Side-chain swaps in a nanobody against TusA

The target is the sulfurtransferase TusA.

Target sequence: MSENIHTLDARGLNCPLPILKTKKAIAALAAGDILEVTSTDPGSVKDLDSFCSQTGHEMVSSEQLENGFFFRIRKV

Starting nanobody, numbered sequentially rather than by an antibody scheme: QLQLVESGGGLVQAGGSMRLSCAASGSIAGITYGWHRQAPGKQRELVAAISDALTLEDDSVKGRFTISRDNTKNTVYLQMNSLKVEDTAVYYCARYEWGYEITIYWGQGTQVTVSS

Computed backbone of the complex, before any changes:
Amino acid sequence: MSENIHTLDARGLNCPLPILKTKKAIAALAAGDILEVTSTDPGSVKDLDSFCSQTGHEMVSSEQLENGFFFRIRKV
Amino acid sequence: QLQLVESGGGLVQAGGSMRLSCAASGSIAGITYGWHRQAPGKQRELVAAISDALTLEDDSVKGRFTISRDNTKNTVYLQMNSLKVEDTAVYYCARYEWGYEITIYWGQGTQVTVSS
């Protein structure tokens, strides 16, 4: 199975919107695909970690950037 | 016309409990709901949200507040335990509908006042 990379721009959105957009986007992916999420609300870091814990999806990476946050989430 | 009616607010002593209800005029199945609060002079902030089995809770209320829903009654709940004075705020029910963009529908709000 190939792994496809998809992107989601959630910058400028306050919680819970980045997490809700992530949930919708990842539902459309195939198992093994990567969703790359960008956000600016610091609350998204903990909330996306909780999202992965509750759904079983893998938080591949979680990075703080100069102007926000960047996440790679693998659909499991 | 969609309506969200909050109830259950009022005055409560610190350490007490209270349950807020948000009754929707239509089906809530498959729809994401949340509770937000706004204290005087502060921005409205997310308290908790529920989307299918996913729940999100702000750190300030984690372990004390629980969001839940009853699809047969088209009602979303916020159970608030171990209340603190800093929980004093107007609490708003929010419904998030998908379209071209996410649209947020707000209730009128219910006042929660926690006294020491």

All structures and binding outcomes here are computational predictions, and none has been measured.

Binder Leu56, in CDR2, rests against Ile19 on a target helix. What does the larger, aromatic side chain of Leu56Tyr do?

Result: The variant is less likely to bind than the starting design, by the model. It has no reliable pose, so its contacts are unknown, but the ring may be too bulky for the space beside target Ile19.

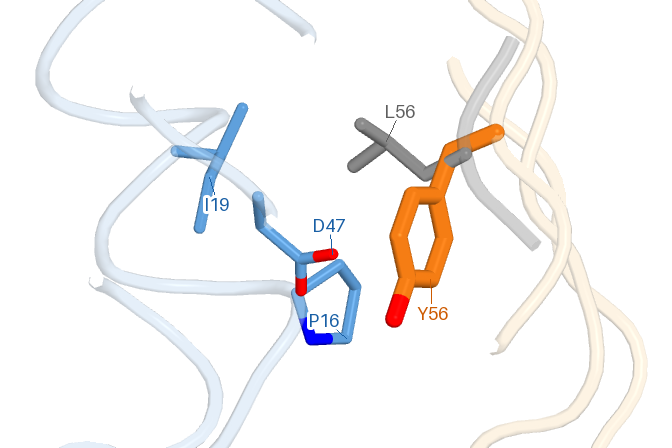
Leu56Tyr laid onto the earlier design's pose, with the old side chain gray, the new one orange, and target Pro16, Ile19 and Asp47 blue. Only one of the repeated predictions is pictured each time, with dashes for its possible hydrogen bonds; only those that persist from model to model count as bonds in the text.

In CDR1, binder Thr32 touches the target's helical Leu20. How does Thr32Leu, which offers more hydrophobic surface, fare?

Result: It is inferior by the score, and the start remains the running best. The model cannot place this variant with confidence. Possibly leucine reaches too far for a gap that threonine already fills.

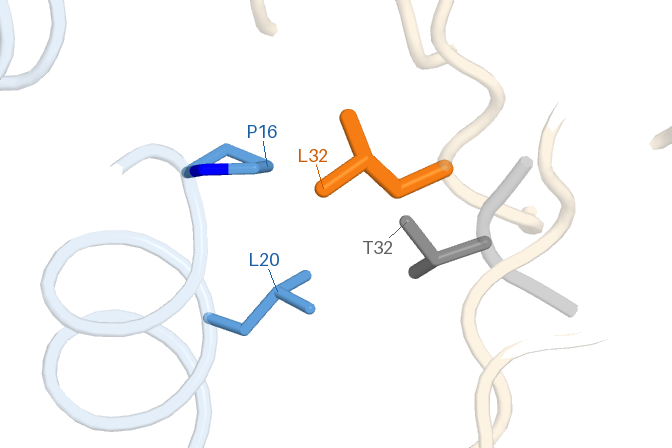
Thr32Leu with target Pro16 and Leu20.

Binder Ile102, in CDR3, lies against target Leu17 and Lys21. What happens when Ile102Asp puts a negative charge there?

Result: The swap is predicted to destabilize the complex and is dropped. No dependable structure emerges. Aspartate could in principle pair with the lysine, but losing hydrophobic contact with target Leu17 probably costs more.

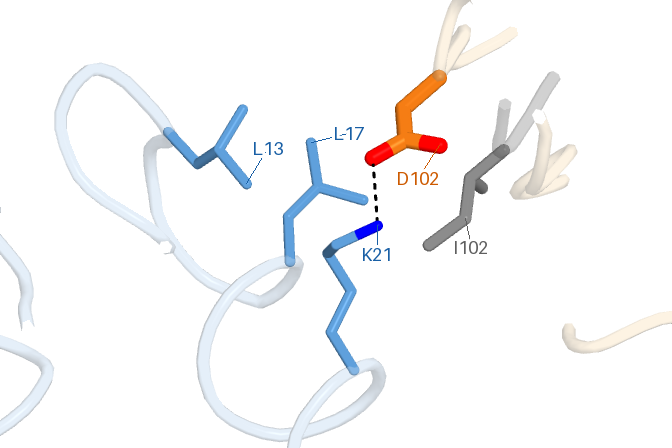
Ile102Asp with target Leu13, Leu17 and Lys21.

Binder Ser51, in CDR2, touches the target's helical Lys23 and forms a hydrogen bond with it. What follows from Ser51Tyr, which carries its hydroxyl on a large ring?

Result: By the model, binding becomes less likely, so serine stays. The pose is uncertain, though a plausible reading is that the ring crowds the target helix.

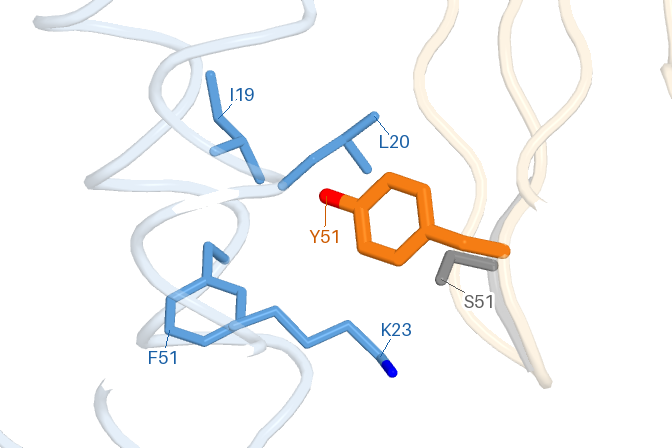
Ser51Tyr with target Ile19, Leu20, Lys23 and Phe51.

Binder Ile104, in CDR3, contacts target Leu17. Does Ile104Leu, which only moves a branch along the side chain, make a difference?

Result: This variant is inferior to the running best by the score. With no trustworthy pose, contacts cannot explain why so modest a change matters.

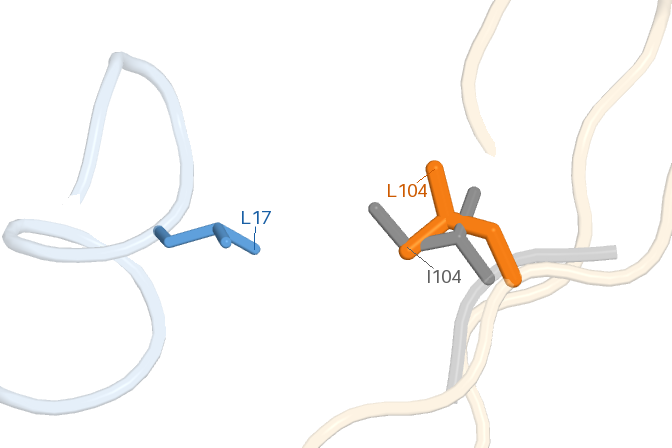
Ile104Leu with target Leu17.

Leu56Gly removes the binder's CDR2 side chain that meets target Ile19. How does the complex respond?

Result: The model predicts destabilization, and leucine is retained. It offers no firm pose, but glycine presumably gives up the hydrophobic contact and loosens the backbone. Since tyrosine also loses here, the position seems to suit a medium aliphatic side chain.

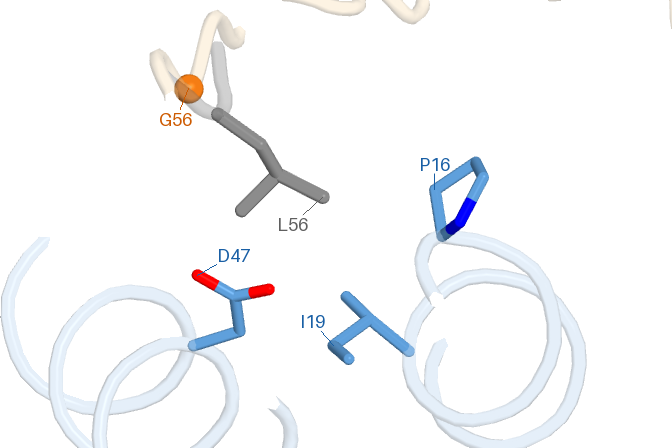
Leu56Gly laid onto the earlier design's pose, with target Pro16, Ile19 and Asp47.

Binder Asp52, in CDR2, sits against target Lys23 and forms a salt bridge with it. What comes of Asp52Glu, with the same charge one carbon farther out?

Result: The variant is less likely to bind, by the model, and is set aside. Its placement is unresolved. The salt bridge may depend on aspartate's shorter reach, and glutamate also has more flexibility to lose on binding.

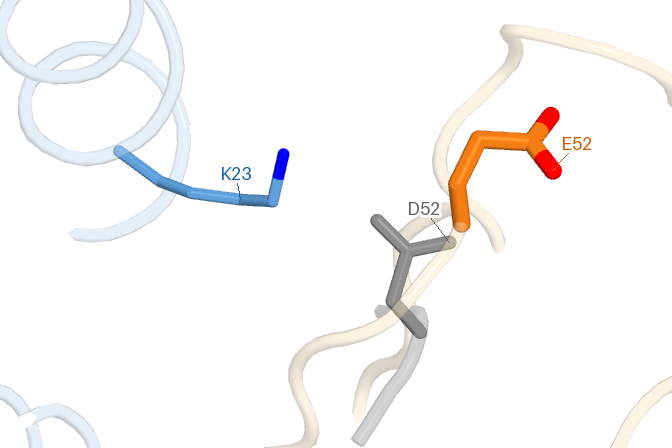
Asp52Glu with target Lys23.

Binder Leu54, in CDR2, leans on the target's helical Phe51 and Gln54. How does its isomer compare in Leu54Ile?

Result: The two are about level by the score, so the start is still the running best. Ile54 keeps target Phe51 and touches target Lys23 and Thr55 in place of Gln54. A side chain of equal size appears to trade contacts at little net cost.

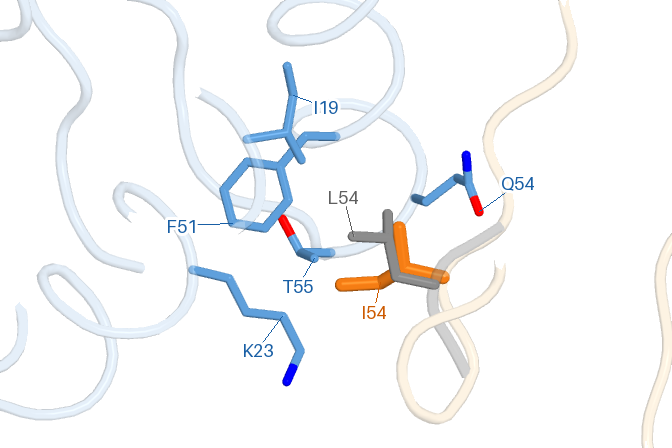
Leu54Ile with target Ile19, Lys23, Phe51, Gln54 and Thr55.

Binder Trp98, in CDR3, spreads over Leu20, Lys21 and Lys24 of a target helix. What is the effect of a smaller hydrophobic residue, as in Trp98Leu?

Result: The variant is superior by the score and becomes the running best. Leu98 still touches target Leu20 and Lys21, and it makes a backbone hydrogen bond to target Lys24. Nearby, binder Ile102 gains target Leu13 and loses Lys21. The smaller side chain may let CDR3 settle more comfortably against the helix.

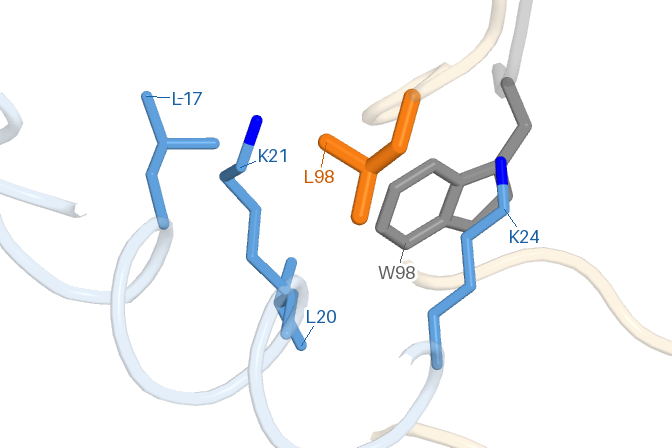
Trp98Leu with target Leu17, Leu20, Lys21 and Lys24.

With Leu98 in place, binder Ser51 still touches and hydrogen-bonds to target Lys23. What does Ser51Trp do?

Result: It is predicted to destabilize the complex and is not kept. Trp51 contacts target Ile19 and Lys23 without the hydrogen bond. CDR3 contacts shift, with gains at target Lys24, while binder Leu54 loses target Phe51 and binder Leu56 loses target Ile19. The ring seems to make room for itself at the expense of its CDR2 neighbours.

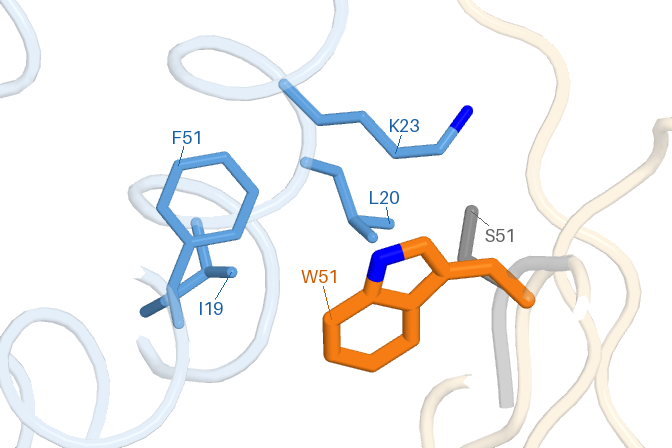
Ser51Trp with target Ile19, Leu20, Lys23 and Phe51.

Binder Glu57, in CDR2, has no consistent contact with the target. What happens when Glu57Tyr replaces the acid with a neutral aromatic residue?

Result: The variant is far more likely to bind, by the model, and Tyr57 joins Leu98 in the running best. Tyr57 only grazes target Asp47, so direct contacts do not explain a gain this large. Removing a negative charge near that aspartate may relieve repulsion, though this variant cannot separate losing the acid from adding the ring.

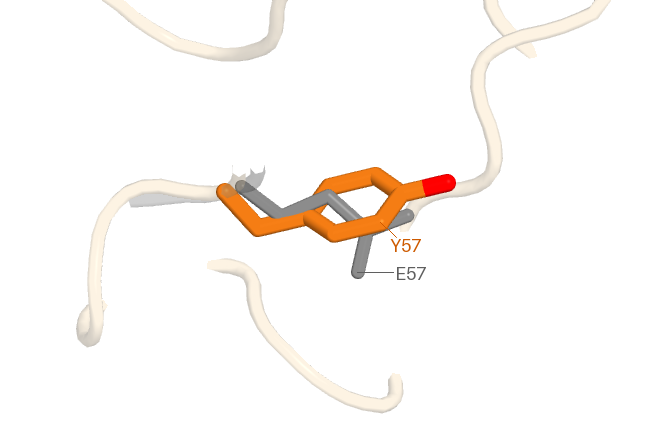
Glu57Tyr, with no target residue close enough to be drawn.

In the design carrying Tyr57 and Leu98, binder Ser51 keeps its contact and hydrogen bond with target Lys23. How does Ser51Trp fare in this setting?

Result: By the score it is far inferior to the running best. Trp51 reaches target Ile19, Leu20 and Lys23, but again makes no hydrogen bond. Touching more of the helix apparently does not compensate for forcing a large ring into a small polar site.

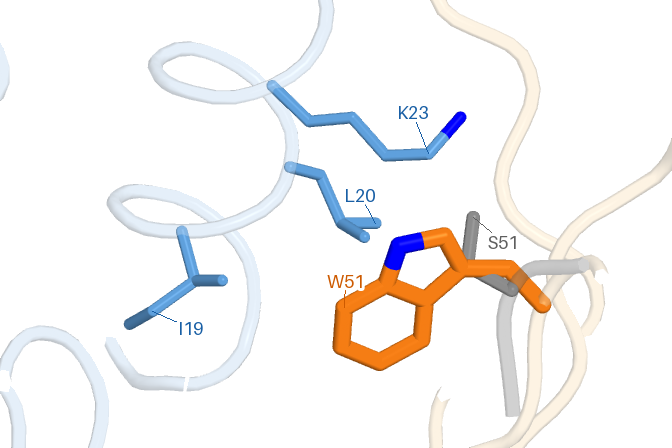
Ser51Trp in the Tyr57 design, with target Ile19, Leu20 and Lys23.

Thr32Pro puts a compact, rigid ring in the binder's CDR1, where threonine meets target Leu20. What does the model make of it?

Result: The swap is predicted to stabilize the complex and is carried forward with Tyr57 and Leu98. Pro32 keeps the contact with target Leu20, and binder Asp52 regains close packing against target Lys23. Proline may steady the loop without the extra reach that seems to count against leucine here.

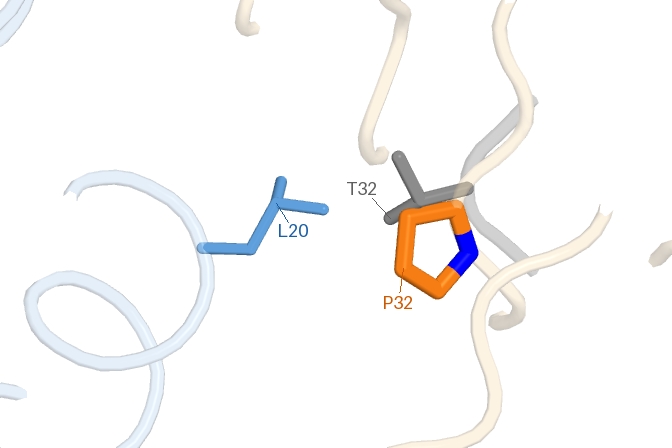
Thr32Pro with target Leu20.

In the new running best, binder Ser51 touches target Lys23 without a hydrogen bond. What does the branched, nonpolar side chain of Ser51Ile bring?

Result: Binding is far less likely, by the model, and serine remains. Ile51 contacts target Leu20 and Lys23. Despite some new contacts elsewhere, binder Asp52 and Asp59 lose their packing against target Lys23 and Lys46 respectively, and binder Thr55 loses its backbone hydrogen bond to target Gln54. Binder Lys62 also comes near the like charge of target Lys46. The added bulk probably shifts this whole stretch of the binder.

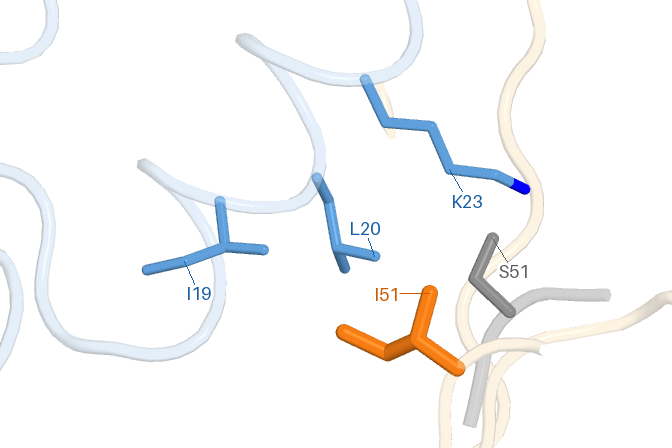
Ser51Ile with target Ile19, Leu20 and Lys23.

Binder Tyr33, in CDR1, makes no lasting contact with the target. Does removing its hydroxyl through Tyr33Phe matter?

Result: Predicted stability is essentially unchanged, and the running best keeps tyrosine. Phe33 likewise has no regular partner on the target, although binder Tyr57 gains a backbone hydrogen bond to target Lys46. The hydroxyl seems to contribute little to this interface.

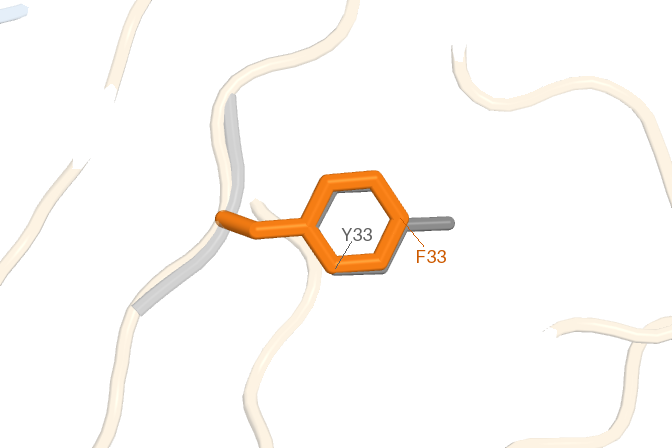
Tyr33Phe, with no target residue near enough to be drawn.

Binder Leu54 still lies against target Phe51 and Gln54. What happens when Leu54Trp offers that phenylalanine an aromatic partner?

Result: The model predicts a strongly destabilized complex, so the swap is dropped. Trp54 keeps both contacts and adds target Ile19 and Leu20, and binder Ile104 regains target Leu17. However, binder Leu56 loses target Ile19, and binder Asp52 no longer packs against target Lys23. Given that isoleucine is tolerated, the likely trouble is size, with tryptophan displacing its neighbours.

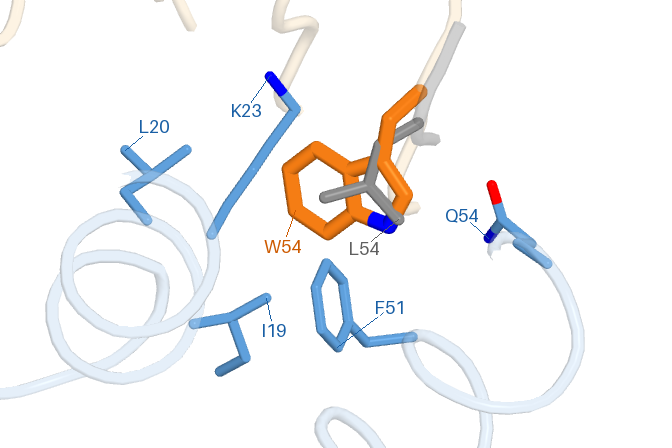
Leu54Trp with target Ile19, Leu20, Lys23, Phe51 and Gln54.

Ser51Arg places a long, positively charged side chain where the binder's serine touches target Lys23. How does it compare with the running best?

Result: It is far inferior by the score and is not adopted. Arg51 contacts target Leu20 and Lys23 and hydrogen-bonds to the backbone of that leucine, while binder Asp52 loses its packing against the lysine. Charge repulsion may contribute, but excess size is the explanation that fits every swap tried here.

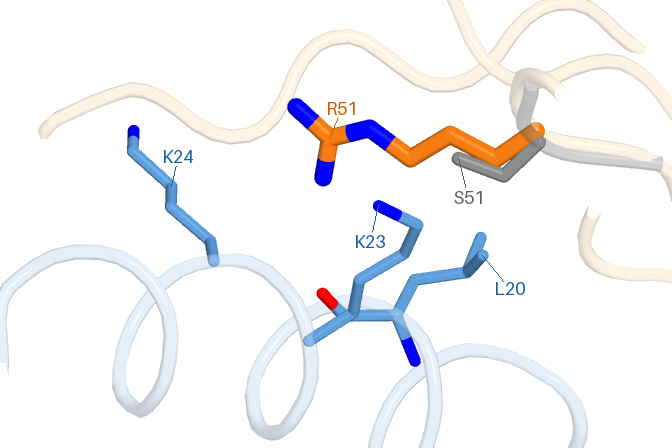
Ser51Arg with target Leu20, Lys23 and Lys24.

The best design overall carries Thr32Pro, Glu57Tyr and Trp98Leu. By the model it is far more likely to bind than the start, and its interface is predicted with confidence.

Final sequence: QLQLVESGGGLVQAGGSMRLSCAASGSIAGIPYGWHRQAPGKQRELVAAISDALTLYDDSVKGRFTISRDNTKNTVYLQMNSLKVEDTAVYYCARYELGYEITIYWGQGTQVTVSS

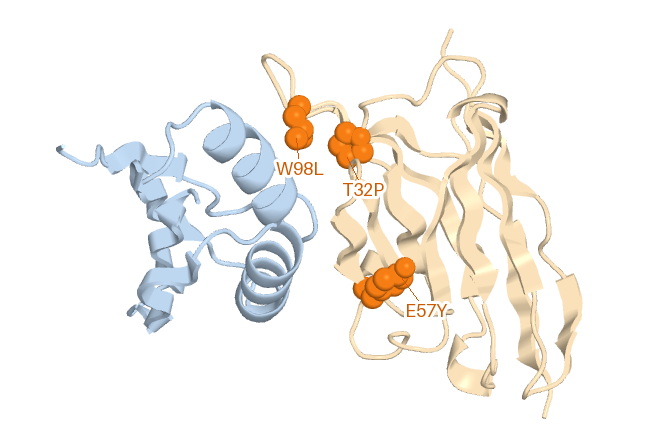
The whole final complex, with the target pale blue, the binder pale orange, and the side chains of Pro32, Tyr57 and Leu98 as orange spheres.

The predictions favor a binder that covers the target's hydrophobic loop and helix surface, from Leu13 to Leu20, with mostly small or medium nonpolar side chains. Binder Leu46 covers target Cys15 and Pro16, binder Ala49 meets Pro16, and binder Tyr96 spans Pro16, Leu17 and Leu20, though none of these binder positions is varied. Among those that are, the model prefers proline at 32 and leucine at 98 against target Leu20, leucine at 56 against target Ile19, and isoleucine at 102 against target Leu13 and Leu17. Position 54 accepts leucine or isoleucine beside target Phe51. Isoleucine is also preferred to leucine at 104, although it has no steady contact in the final complex.

Around this patch, the modelled interface pairs binder Asp52 with target Lys23 and binder Asp59 with target Lys46 in salt bridges. Backbone hydrogen bonds link binder Thr55 to target Gln54 and binder Leu98 to target Lys24. The predictions favor keeping the small serine at binder position 51, and they strongly favor tyrosine over glutamate at 57.

They disfavor larger residues at binder position 51, leucine at 32, glutamate at 52, tryptophan at 54, tyrosine or glycine at 56, and aspartate at 102. In CDR2 especially, a bigger side chain that touches more of the target can cost its neighbours their contacts and leave the complex less stable in the model.